Side-chain chemistry of a minibinder against dynein light chain Tctex-type 1

This site on dynein light chain Tctex-type 1, from Ochrophyta, poses a problem of mixed chemistry. A binder must pair with the backbone of a target strand while accommodating the hydrophobic, polar and charged side chains on that strand and the helices beside it. All structures here are computed, and changes in binding are judged by prediction rather than by experiment.

The target sequence is: MDFVETGEEFLLEDVDTTIKSAIGSVLNDAVFNASKVNDWSNNIISSGLKGLQSLNRPFKYVLTVIIMQKNGAGLTTAVSTFWDATKDGLCKVTWENASMHCIVTVYGVSLNLDSPSETD

The starting design, a 70-residue minibinder, is: DPDDDDDDDDEFYLAMYIYVIDDDGEIEPYEMFQNTPVNEPEFERILRRFQRRIERILREVREENRARRQ

Folding the sequences together gives this model.
Amino acid sequence: MDFVETGEEFLLEDVDTTIKSAIGSVLNDAVFNASKVNDWSNNIISSGLKGLQSLNRPFKYVLTVIIMQKNGAGLTTAVSTFWDATKDGLCKVTWENASMHCIVTVYGVSLNLDSPSETD
Amino acid sequence: DPDDDDDDDDEFYLAMYIYVIDDDGEIEPYEMFQNTPVNEPEFERILRRFQRRIERILREVREENRARRQ
């Protein structure tokens, strides 16, 4: 089996693009502000979810948002090290501007794990 | 007033959130896992706890998914 290109590869690229756009639309010119982080996270996820649902893939999604104030080198590497253990549909999107990092991770759990008796 | 020798540890704000999407495509109440200043030694411990929480959530989602398909 040399590919599931139409499914899995396009999903990862589409997820990456969708999430980057959502982060950018919320944080593009923002300067870190602790009182806004909760709203920023909610807005990023609401926007990203709309894009994910438009992909019409049979996945249930779990998403995480990490927002970090910039404080020097090395922190992004530590986060990446702790996130390589998961295998299920993982898409990790990193973003940054001058004052902060944002990392959104999308976990996809397939809804069609068994035979497709109900889908057809 | 405590003597604060640990003030030379740089603290930074770290916020972490988890969102679970239900079967109707609605966001279940999100979980605010961390939303406070942390220092670098705390960071690795917090990330390990966060990863364990995510693994538990993913296991629950898989279990619910199997039950629905039966």
């Amino acid at each position: 089996m040399d590919f599931v290109e139409t499914g899995e590869e396009f999903l990862l690229e589409d997820v990456d693009t969708t999430i980057k756009s959502a982060i950018g639309s919320v944080l593009n010119d923002a300067v870190f502000n602790a009182s806004k982080v909760n709203d920023w996270s909610n807005n990023i996820i609401s926007s990203g979810l709309k894009g994910l649902q438009s992909l019409n893939r049979p996945f249930k999604y779990v998403l995480t948002v990490i927002i970090m104030q910039k404080n020097g080198a090395g922190l992004t590497t530590a986060v990446s090290t702790f996130w390589d253990a998961t295998k299920d549909g993982l898409c990790k999107v990193t973003w940054e501007n001058a004052s902060m990092h944002c990392i959104v991770t999308v976990y996809g759990v397939s809804l069609n794990l068994d035979s497709p008796s109900e889908t057809d | 007033d405590p003597d604060d020798d640990d003030d030379d540890d740089d603290e930074f704000y770290l916020a972490m959130y988890i969102y679970v999407i239900d079967d109707d495509g609605e966001i279940e109440p999100y979980e605010m896992f961390q939303n406070t200043p942390v220092n670098e030694p705390e960071f690795e411990r917090i990330l390990r706890r966060f990863q364990r929480r995510i693994e538990r959530i993913l296991r629950e989602v898989r279990e619910e998914n199997r039950a629905r398909r039966q």

The binder's first strand, from F12 to I21, runs along the target strand from Y61 to Q69. Its helix lies across the target's T64, I66, F82 and Y107. Each mutant carries one edit to the best design so far, which is initially the starting design.

Applied to that design, Y17L is predicted to strongly disfavor binding. On the binder's first strand, Y17 rests against the target's N38, S41 and V65. Leucine keeps the backbone hydrogen bond to V65, but its side chain reaches only S41, and binder Y19 loses its hydrogen bond to S41. A shorter, purely aliphatic group seems a poor match for this partly polar patch.

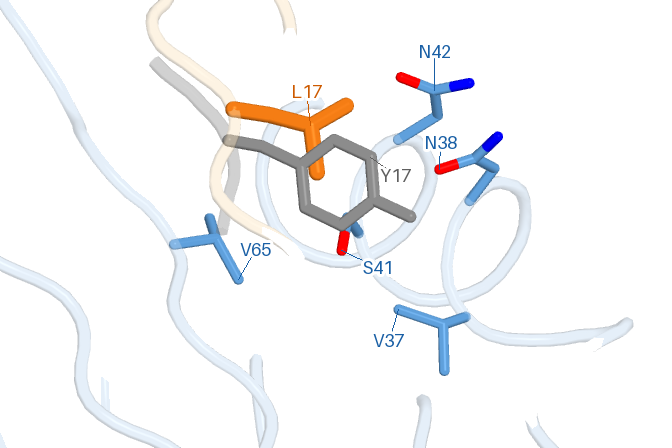
Y17L is shown with target N38, S41 and V65, with the old side chain gray, the new one orange and target residues blue. These views use one predicted model apiece and draw its polar contacts as dashes; the text follows the consensus of the predictions, so the two can differ.

Judged against the best design so far, F50H confers diminished predicted binding. F50, in the binder's helix, covers the target's T64 and I66, whereas histidine only grazes T64. The smaller, more polar ring probably shields this surface less well, and binder I18 also slips off T64.

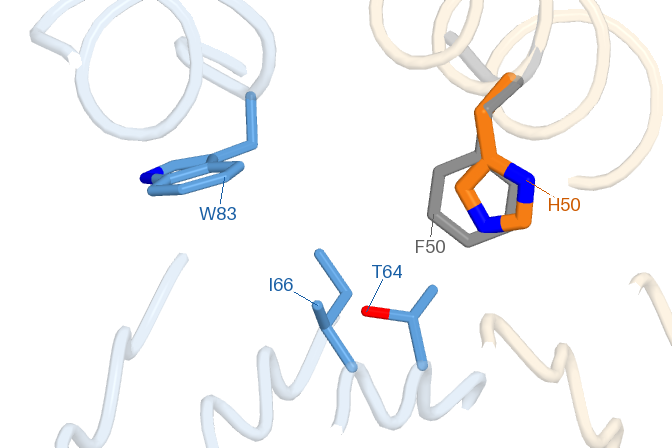
F50H is shown with target T64, I66 and W83.

A15V makes the modelled binder stick much less tightly. Valine on the first strand keeps alanine's contact with target V37 and its backbone pairing with I67. The losses lie farther along, where binder Y17 leaves V65 and Y19 loses hydrogen bonds to S41 and the N42 backbone. The branched side chain may nudge the strand out of position.

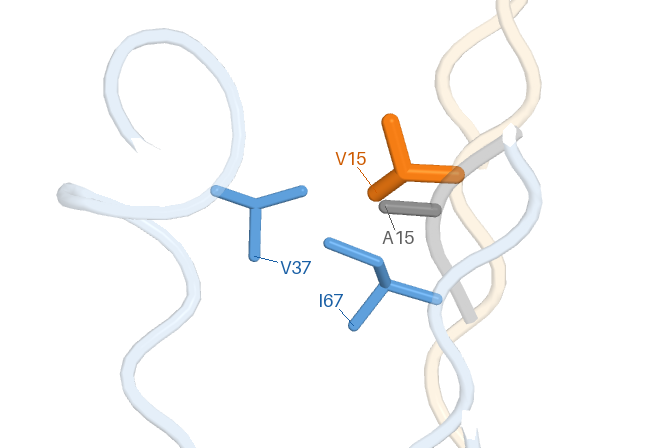
A15V is shown with target V37 and I67.

I18W makes predicted binding far weaker. Isoleucine on the first strand sits against target T64, but the larger tryptophan merely brushes L63 and T64. Binder Y13 loses its backbone pairing with Q69, and Y19 its hydrogen bond to S41, suggesting that the indole does not fit without disturbing the strand.

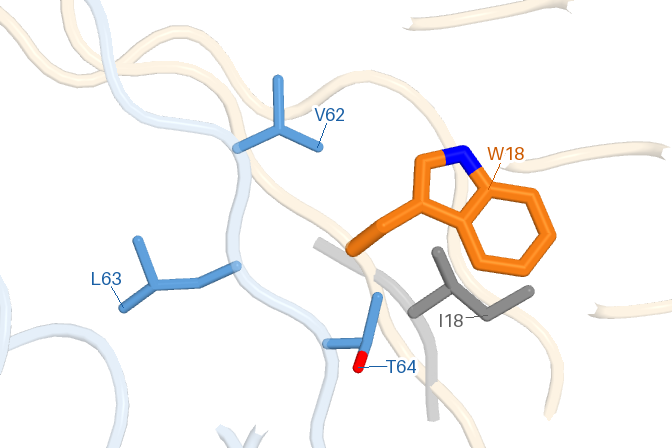
I18W is shown with target V62, L63 and T64.

For F50N, the prediction is sharply weakened binding. Asparagine makes no lasting contact with the target, giving up the hold that phenylalanine has on T64 and I66. Together with the milder loss from histidine, this suggests that the helix needs a large hydrophobic face here.

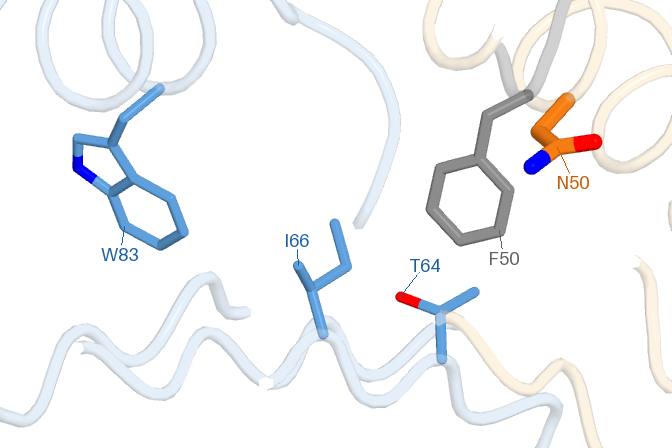
F50N is shown with target T64, I66 and W83.

Y19R is expected to disfavor binding. On the first strand, Y19 hydrogen-bonds to the target's S41 and N42 and lies against I45 and V65. Arginine retains a bond to N42 and contact with I45, but loses S41, V65 and the N42 backbone. Its flexible chain appears to replace only part of what the ring and hydroxyl supply.

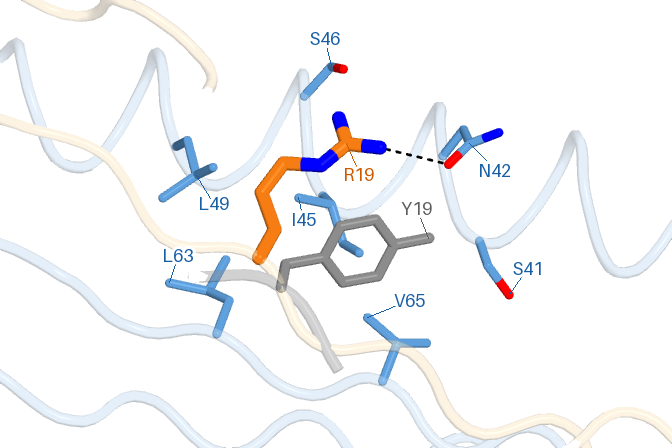
Y19R is shown with target S41, N42, I45 and V65.

Relative to the best design so far, A15W confers poorer computed binding. Tryptophan keeps target V37 and adds F32 and A34, but binder Y13 loses A34 and F12 loses N71. The indole may win its new contacts at its neighbors' expense. The penalty is smaller than valine's, so size alone does not explain this position.

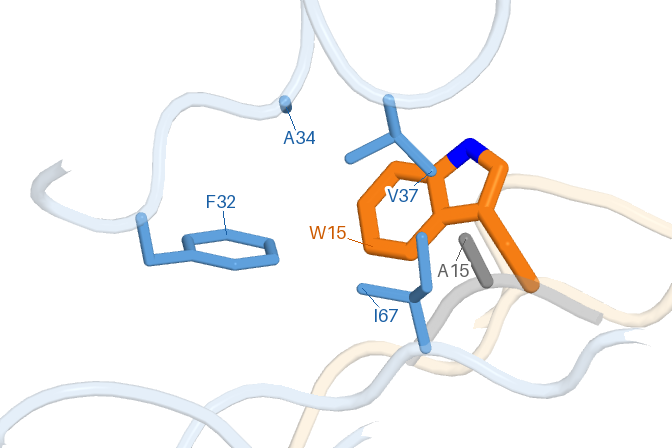
A15W is shown with target F32, A34 and V37.

D22M is predicted to make the binder stick far less tightly. Both side chains, in the loop after the first strand, only skim target K60. Binder Y17 loses V65 and Y19 loses its bond to the N42 backbone. Aspartate may support the turn or complement the nearby lysine, but its own contacts do not explain so large a drop.

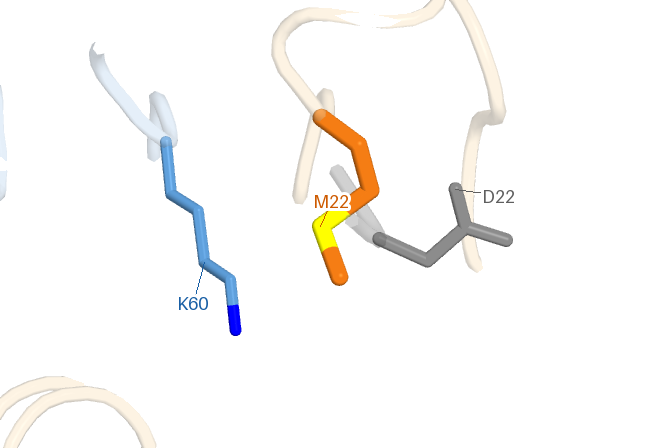
D22M is shown with target K60.

Y19L makes modelled binding much weaker. Leucine keeps contact with target I45 and backbone pairing with L63, but cannot form tyrosine's side-chain hydrogen bonds to S41 and N42. Since arginine retains a bond to N42 and costs less, polar reach probably matters here alongside hydrophobic contact.

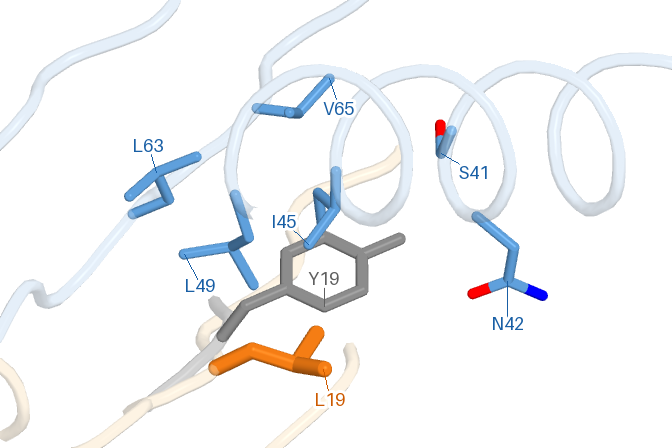
Y19L is shown with target S41, N42, I45 and L63.

With A15I, the computed result is greatly weakened binding. Isoleucine still touches target V37, but the backbone hydrogen bond to I67 disappears, and binder Y17, I18 and Y19 all lose contacts. Every larger residue tried here fares worse than alanine. Valine and isoleucine fare worst, suggesting that branching next to the backbone is especially hard to accommodate.

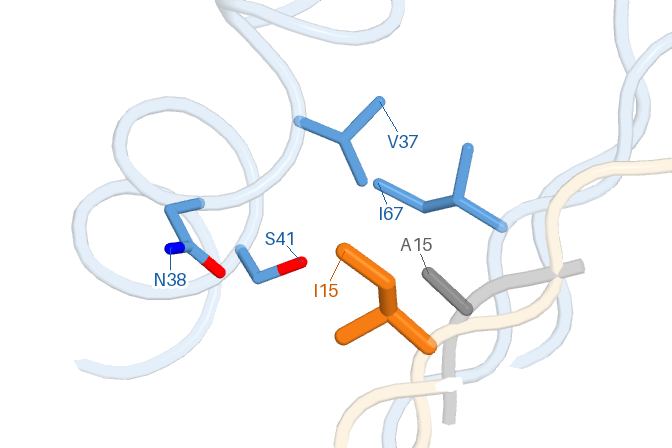
A15I is shown with target V37 and I67.

Applied to the best design so far, still the starting design, Y30L disfavors predicted binding. Y30, on the binder's second strand, lightly touches target N38 and N42, while leucine has no persistent contact. Binder Y19 also loses its bond to the N42 backbone, so the ring at position 30 may help hold Y19 in place.

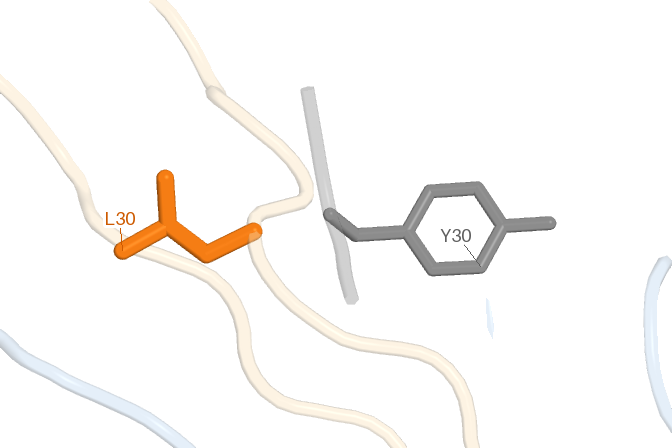
Y30L is shown with the old binder laid onto the new pose and no target residue close enough to draw.

Judged against the starting design, I54T confers improved predicted binding. In the binder's helix, isoleucine contacts target T64 and Y107, while threonine keeps only Y107. Elsewhere, binder Y13 gains another backbone hydrogen bond to Q69 and Y30 settles against N42, though I57 leaves V62. The smaller side chain may let the binder seat better. I54T is carried forward.

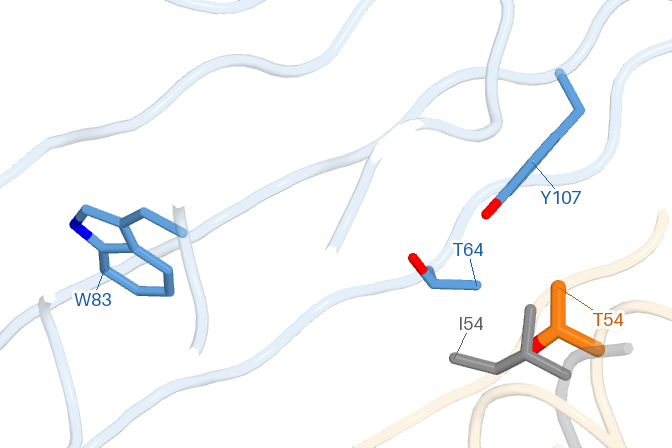
I54T is shown with target T64, W83 and Y107.

Y17N is expected to make this new best design stick less tightly. Y17 now hydrogen-bonds to target N38 as well as lying against N38, S41 and V65. Asparagine bonds to N38 and S41 but gives up that packing. With leucine also losing ground earlier, the position appears to need a broad ring as well as polarity.

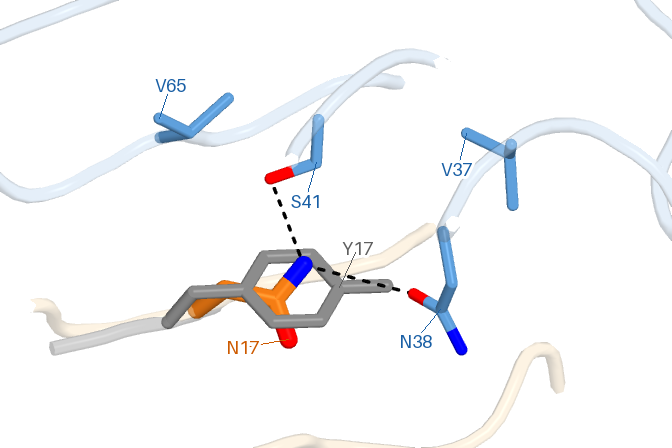
Y17N is shown with target N38, S41 and V65.

Y13E makes predicted binding weaker. Near the start of the first strand, Y13 lies against target F32, A34 and Q69. Glutamate keeps F32 and the backbone bonds to Q69 but loses A34, and binder Y17 and N35 lose hydrogen bonds to the N38 side chain. A carboxylate probably suits this largely hydrophobic corner less well than a ring.

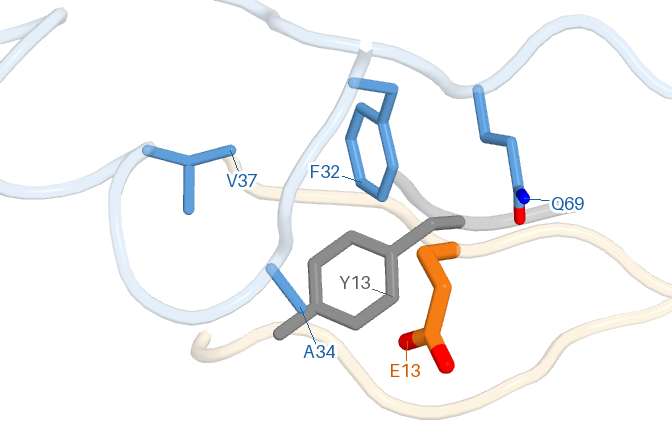
Y13E is shown with target F32, A34 and Q69.

For P29H, the prediction is improved binding over the best design so far. Neither residue at this second-strand position contacts the target consistently. The salt bridge to target K60 passes from binder D23 to E28, while G25 loses Q53 and I27 loses I45. Removing proline may free the backbone to rearrange, though the contacts do not establish why this helps. P29H is carried forward with I54T.

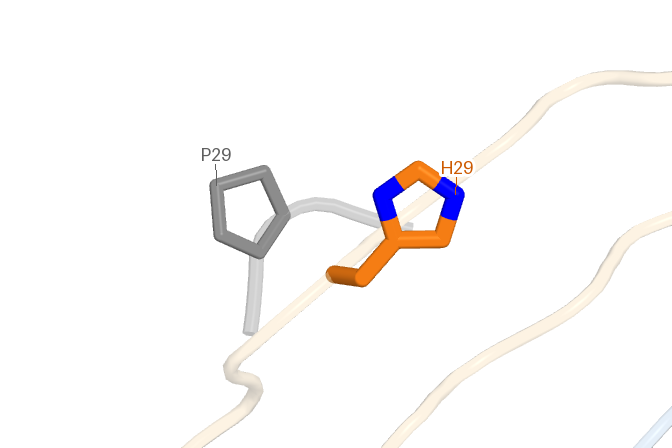
P29H is shown with the old binder laid onto the new pose and no target residue close enough to draw.

Applied to the best design so far, E44R is predicted to be roughly binding-neutral. Neither glutamate nor arginine at this helix position maintains contact with the target, which probably explains why reversing the charge matters little. E44 is retained.

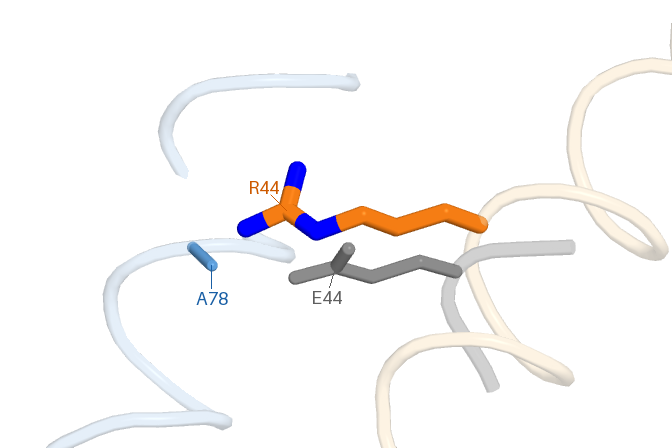
E44R is shown with target A78.

The best design overall carries I54T and P29H. It has a confidently modelled interface and is predicted to bind far better than the starting design.

Its sequence is: DPDDDDDDDDEFYLAMYIYVIDDDGEIEHYEMFQNTPVNEPEFERILRRFQRRTERILREVREENRARRQ

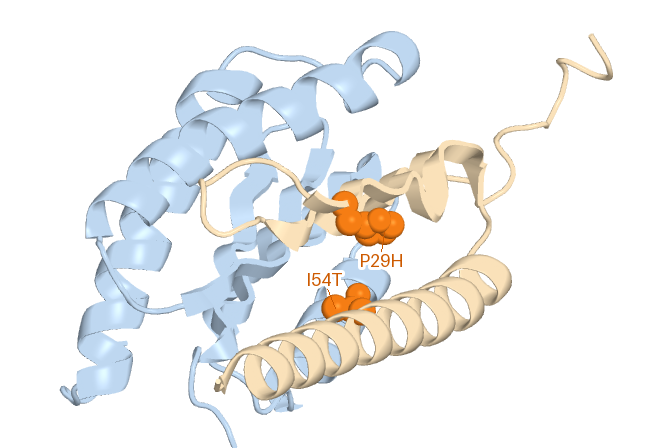
The final complex is shown with the target pale blue, the binder pale orange and side chains that differ from the start as orange spheres.

The predictions favor a binder whose first strand stays closely paired with the target, through Y13, A15, Y17, Y19 and I21. Position 15 does best with alanine against target V37, and position 18 prefers isoleucine to tryptophan against T64. Tyrosine suits position 13, over target F32 and A34, and positions 17 and 19, where ring packing combines with hydrogen bonds to N38, S41 and N42.

On the binder's helix, the predictions favor a hydrophobic ring at position 50, over target T64 and I66, and the smaller threonine at 54, beside Y107. Around the main contacts, they favor keeping D22 and Y30 and replacing P29 with histidine. They argue against added bulk at 15 or 18, especially a branched residue at 15, polar replacements at 50, and trading away the interface tyrosines.